Student: The site on this DUF4440 domain-containing protein from Actinomycetes mixes hydrophobic side chains with charged ones and exposed loop backbone. How does a nanobody cover the greasy parts while giving the polar groups partners?

The target sequence is: MDELRDRCAAQIRDLHRVIEDWLTGRAPRTAEAFAAFADAHSPEFTMVPPDGALLGRDELLPGFESAHGTAPGLRIRISDVALVHADTGGILVTYEEWQDGPAGKSGRRSTVLLEPHTSAPHGLRSRHLHETWIDRGR

The starting nanobody is: QVQLQESGGGLVQAGGSLRLSCTTSGFTSSPYSVSWFRQAPGEEREFVGRIWNRFGLTRYADSVKGRFTISRDNAKNTFYLQMNSLKTEDTAVYYCAALRQRESYYYWGQGTQVTVSS

Structure prediction before any mutation:
Amino acid sequence: MDELRDRCAAQIRDLHRVIEDWLTGRAPRTAEAFAAFADAHSPEFTMVPPDGALLGRDELLPGFESAHGTAPGLRIRISDVALVHADTGGILVTYEEWQDGPAGKSGRRSTVLLEPHTSAPHGLRSRHLHETWIDRGR
Amino acid sequence: QVQLQESGGGLVQAGGSLRLSCTTSGFTSSPYSVSWFRQAPGEEREFVGRIWNRFGLTRYADSVKGRFTISRDNAKNTFYLQMNSLKTEDTAVYYCAALRQRESYYYWGQGTQVTVSS
Repeated sequence: MDELRDRCAAQIRDLHRVIEDWLTGRAPRTAEAFAAFADAHSPEFTMVPPDGALLGRDELLPGFESAHGTAPGLRIRISDVALVHADTGGILVTYEEWQDGPAGKSGRRSTVLLEPHTSAPHGLRSRHLHETWIDRGR
Repeated sequence: QVQLQESGGGLVQAGGSLRLSCTTSGFTSSPYSVSWFRQAPGEEREFVGRIWNRFGLTRYADSVKGRFTISRDNAKNTFYLQMNSLKTEDTAVYYCAALRQRESYYYWGQGTQVTVSS
């Protein structure tokens, strides 16, 4: 149980390090560096960002590529990684994502469905992501 | 104060191109998203397209897909609508609208007229 949570947390933190390095421009703008982001997502990946749109992989990947270096100084912190459910088909995980950078400070509570994928660094990749804004004033 | 200002509208022949600009000011950070809408006389306002600023994701209404492209200038707080292969049914007032992070209502520009003649 703790081993599975730790593996999920490692995947989530590693992916957000890849995101941070790309958006800040610390990563080179190369196909190899971009593949670390792309391969972390299922071919069937979908997400719901905080405004409630439903977006797919074919929208995400070109958008992320074009965003290289657009957020210098961005810092992303992941906290409160928790398993909600796990079975042979996947793992449902919640976490907080906190950002501080050119767009200001923000926090999101995210739910991600991770699926098994044997060639991935932690054997996991994202299948679906749902994000909501965190309101610390409650 | 948050403000949005459209520019670049005008008269163009069918088949032609125009580029509209939306300059944003008064945001303490970049907008969460910028959308383009249009409204022809006697019709309801129609979604044209949107860009989510964090990752540059875009979505377009079916009526404009493949002809219109939204982009942004990383340095200038400016968002663009490139309109190609214009048709007479594209004649409308075009509005940009922005969302701030953590808000659910749009800030609207005043609009710019696009007129496509045959």

Tutor: We can compare variants, each against the best design so far, called the template. All structures and binding effects here are model predictions, not experimental findings. Numbering runs sequentially along each chain and follows no antibody scheme.

At the start, the binder's CDR2 lies against the target's helices and the loop around D51. CDR1 reaches target P50 and A103, and CDR3 rests on target W133.

Student: What does R54→Y in CDR2 do?

Tutor: It comes out far behind in the prediction. Binder R54 forms a salt bridge with target E97 and lies against target R108, despite their like charges. The tyrosine variant cannot be placed reliably, so its contacts are unknown, but losing the salt bridge is a plausible cost.

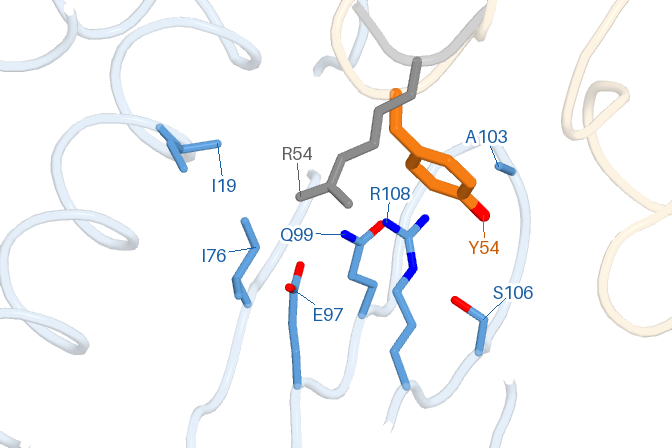
Close-up of R54→Y, with the old side chain gray, the new one orange and target residues, including E97 and R108, blue. These views use one predicted model apiece and draw its polar contacts as dashes; some don't hold up in repeat predictions, and the text doesn't count them.

Student: And R59→Y, further along CDR2?

Tutor: The predicted effect is strongly negative. Binder R59 pairs with target E59 and donates a hydrogen bond to the backbone of target L54. Tyrosine has no charge to offer the glutamate, and no dependable binding geometry emerges.

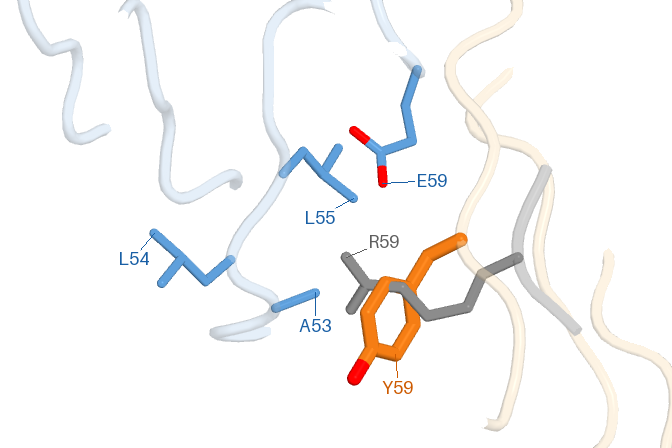
R59→Y beside target A53, L54, L55 and E59.

Student: What if the side chain is removed, with R59→G?

Tutor: That also scores far below the template. The variant's placement is uncertain, but glycine can supply neither of arginine's side-chain interactions. This suggests that tyrosine's bulk is not the whole problem.

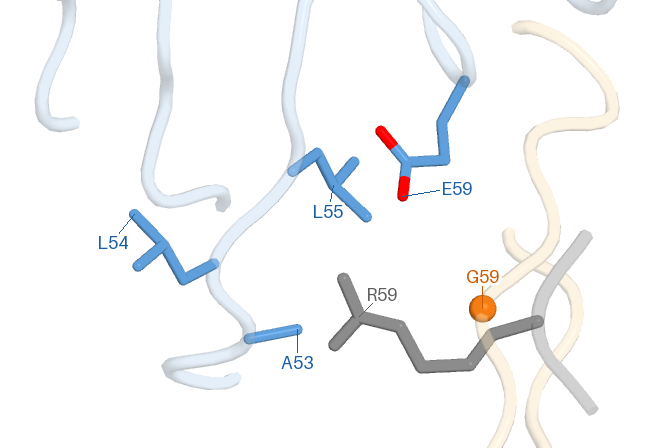
R59→G with target A53, L54, L55 and E59.

Student: How does the polar substitution R59→N fare?

Tutor: It is predicted to weaken binding greatly, again without a trustworthy structure. Asparagine can donate hydrogen bonds, but it is short and neutral. Together, these replacements suggest that the position needs arginine's charge and reach toward target E59 and L54.

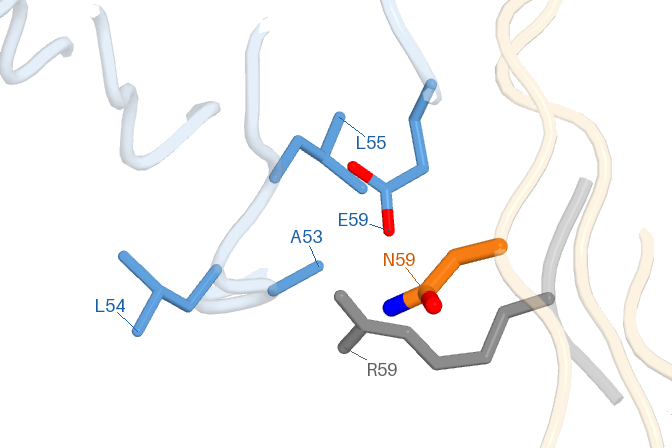
R59→N near target L54 and E59.

Student: What about T58→S next door?

Tutor: It comes out behind, so the starting design remains the template. Binder T58 only grazes target E59, and the serine variant has no reliable placement. The contacts do not explain this loss.

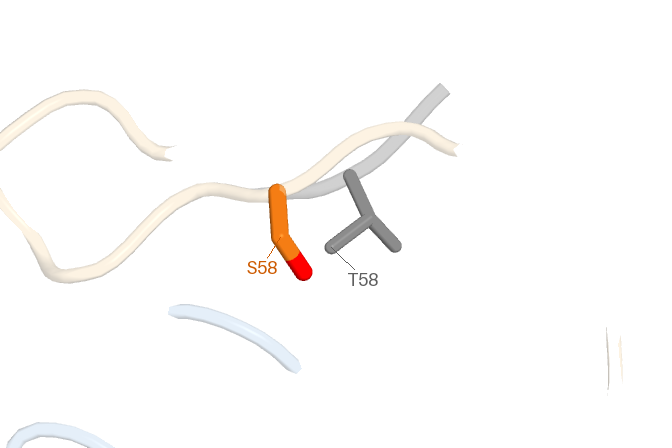
T58→S, with no target residue near enough to be drawn.

Student: How does S30→R/G56→N do, changing CDR1 and CDR2 together?

Tutor: It scores far above the starting design and becomes the template. Binder S30 only brushes target P102 and A103. R30 packs against both, hydrogen-bonds to the backbone of target T70, and makes a backbone-to-backbone hydrogen bond with P102.

Binder G56 has little contact with target G63 and S66, whereas N56 rests on target G63 and A67 and hydrogen-bonds to the side chain and backbone of S66. Both larger residues seem to engage underused surface, but this trial cannot divide the credit.

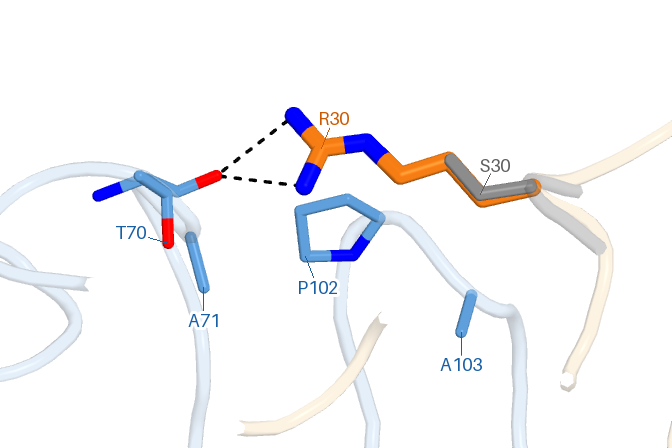
S30→R with target T70, A71, P102 and A103.

Student: What happens with R102→Y in CDR3?

Tutor: The predicted effect is positive, and the substitution is carried forward. Binder R102 lies on target W133 and forms a salt bridge with D135. Y102 packs against target S106, W133 and R136 and hydrogen-bonds to the backbones of G107 and I134. The ring's broader fit and these bonds apparently outweigh losing both the salt bridge and a hydrogen bond from binder Q101 to target S106.

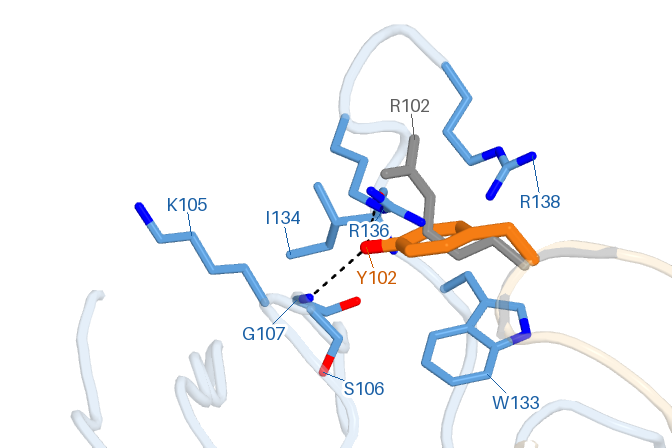
R102→Y among target S106, G107, W133, I134 and R136.

Student: And exchanging isomers in CDR2, with L57→I?

Tutor: It is predicted to strengthen binding and joins the template. In the preceding template, binder L57 contacts only target L60, while I57 reaches L55, E59 and L60. Binder R30 also gains contact with target A103. Branching closer to the backbone may fit this largely hydrophobic patch better.

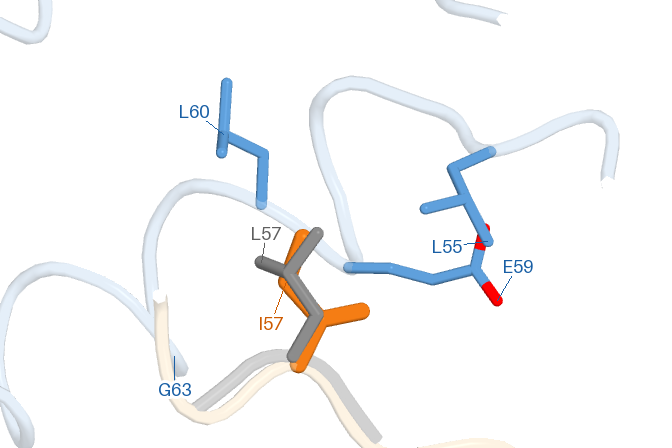
L57→I against target L55, E59, L60 and G63.

Student: What does W52→K do in the same loop?

Tutor: It scores below the template. Binder W52 hydrogen-bonds to target D51 and covers D51, A53 and L55. Lysine makes a salt bridge with D51 but gives up that packing. Binder R30 also loses contact with target A103, as does binder Y32 with target P50. A charge pair seems not to repay the loss of the broad ring.

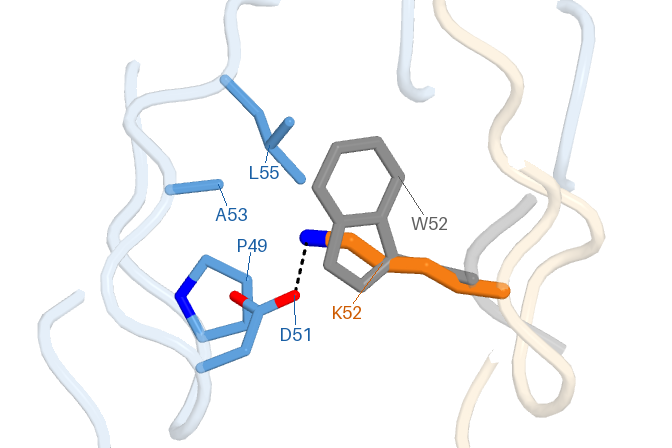
W52→K near target P49, D51, A53 and L55.

Student: How about R59→Y/Y102→L, across CDR2 and CDR3?

Tutor: The pair falls far behind in the prediction. Binder Y59 hydrogen-bonds to target D51 and lies on A53 and L55, replacing arginine's links to L54 and E59. Binder L102 keeps only target W133, losing tyrosine's wider packing and backbone hydrogen bonds.

Elsewhere, binder R50 gains a salt bridge with target D51, binder W52 reaches target P49, and binder Q101 regains target S106, while binder R30 loses its backbone bond to target P102. New contacts evidently need not compensate for old ones, though neither substitution's share is isolated here.

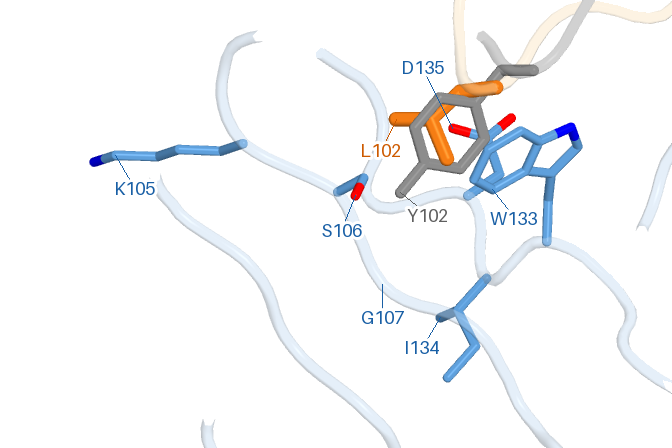
Y102→L with target S106, G107, W133 and I134.

Student: What is the effect of F55→V in CDR2?

Tutor: It is predicted to weaken binding sharply. Binder F55 sits among I19, L23, L60 and F64 on the target's helices. Valine keeps the packing and backbone hydrogen bond with F64 but misses the others, so it is probably too short for this hydrophobic cluster. Binder R30 also loses its backbone bond to target P102 and its contact with A103, and binder Y32 leaves target P50.

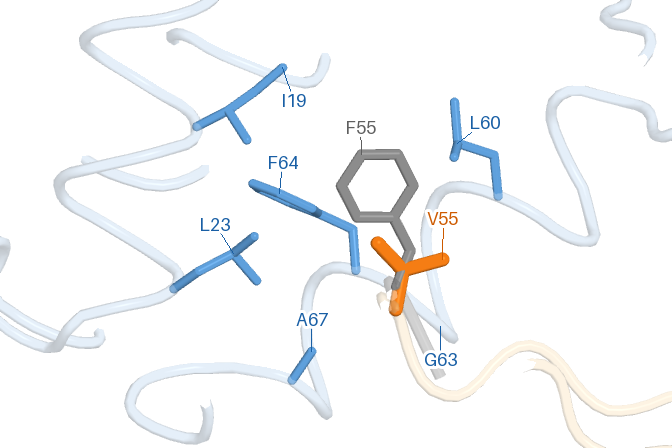
F55→V among target I19, L23, L60 and F64.

Student: And S29→F/Y32→R in CDR1?

Tutor: That scores far below the template. Binder F29 lies against target A103 and G104 but lacks serine's hydrogen bond to the A103 backbone. Binder R32 still touches target D51 and W133, but loses tyrosine's contact with P50 and hydrogen bond to D51. Binder R30 again loses its P102 backbone bond and A103 contact. Either substitution, or both, could be responsible.

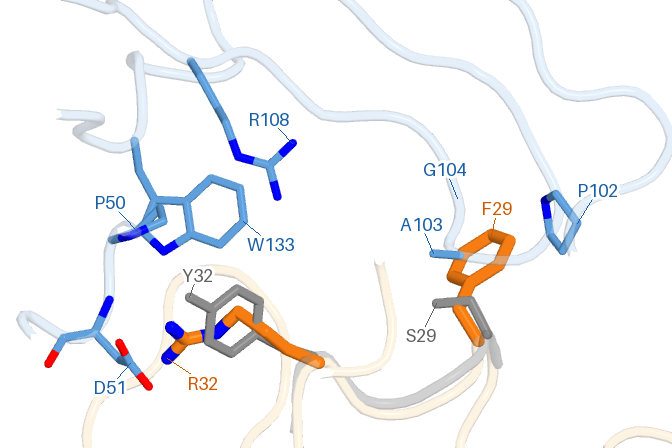
S29→F/Y32→R with target P50, D51, A103, G104 and W133.

Student: What about S29→D alone?

Tutor: It comes out about level, and the template keeps S29. Aspartate packs against target A103 and G104, and the hydrogen bond moves from the backbone of A103 to that of G104. It looks like an even trade.

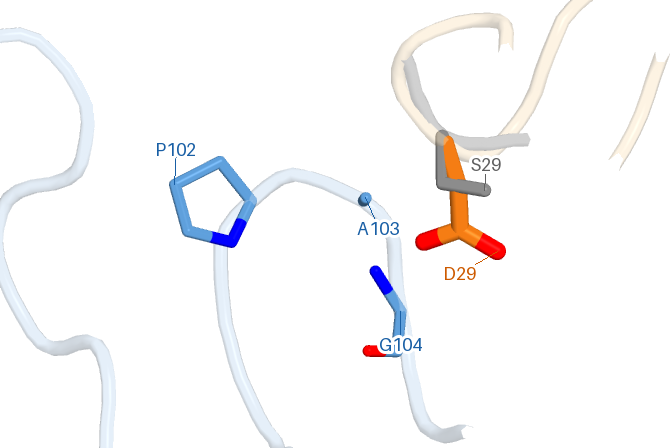
S29→D beside target P102, A103 and G104.

Student: And Y32→N alone?

Tutor: The predicted effect is large and negative. Binder N32 retains target W133 but loses P50 and D51. Binder S29 separates from target A103, and binder R30 loses its bond to target T70. New contacts appear, from binder R30, W52 and N74 to target A103, P49 and T70 respectively, but seem insufficient. Tyrosine probably suits this spot because it offers a broad ring and a hydroxyl together.

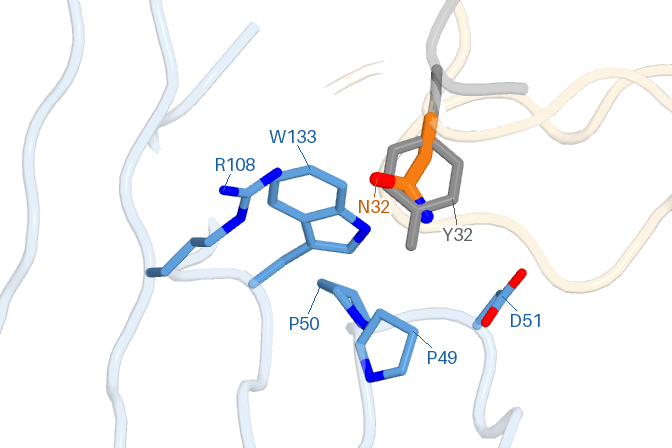
Y32→N near target P50, D51 and W133.

Student: How does W52→R compare?

Tutor: It comes out behind the template in the prediction. Arginine forms a salt bridge with target D51 and keeps contact with L55, but loses tryptophan's packing on D51 and A53. As with lysine, charge appears to be worth less here than the ring's coverage.

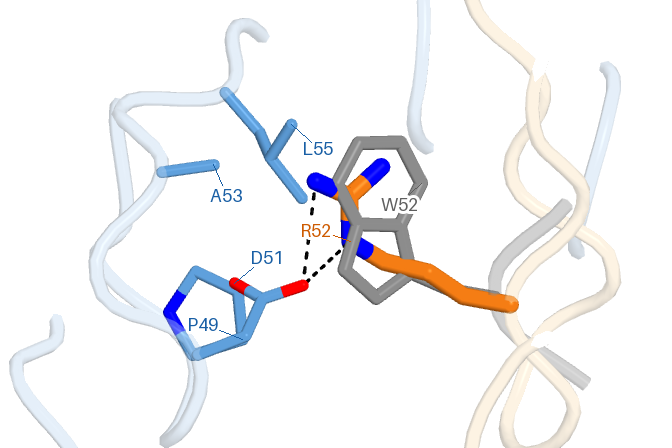
W52→R with target P49, D51, A53 and L55.

Student: Which design is best overall?

Tutor: The one carrying S30→R/G56→N/L57→I/R102→Y, which scores far above the start and has a confidently predicted interface.

Its sequence is: QVQLQESGGGLVQAGGSLRLSCTTSGFTSRPYSVSWFRQAPGEEREFVGRIWNRFNITRYADSVKGRFTISRDNAKNTFYLQMNSLKTEDTAVYYCAALRQYESYYYWGQGTQVTVSS

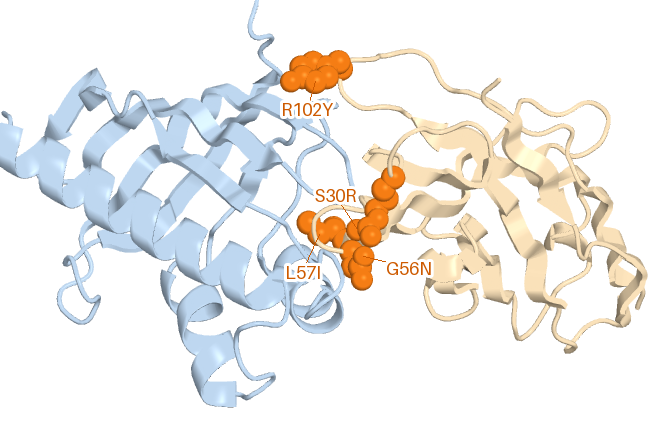
The whole final complex, with the target pale blue, the binder pale orange and side chains that differ from the start as orange spheres.

Student: So what does this target want from a binder?

Tutor: The predictions favor a large aromatic at binder position 55 for the helical hydrophobic cluster, with isoleucine beside it at 57. They favor rings that also hydrogen-bond: binder Y32 and W52 at target D51, and binder Y102 at the backbone near target W133. Long, positive side chains suit binder positions 54 and 59, where R54 pairs with target E97 and E131 in the final design and R59 with target E59.

Binder R30 and N56 are favored as a pair, although N56 retains only its packing in the final structure, and position 29 accepts serine or aspartate. The predictions argue against neutral replacements at 54 or 59, smaller side chains at 32 or 55, serine at 58, and trading the ring of W52 for a salt bridge.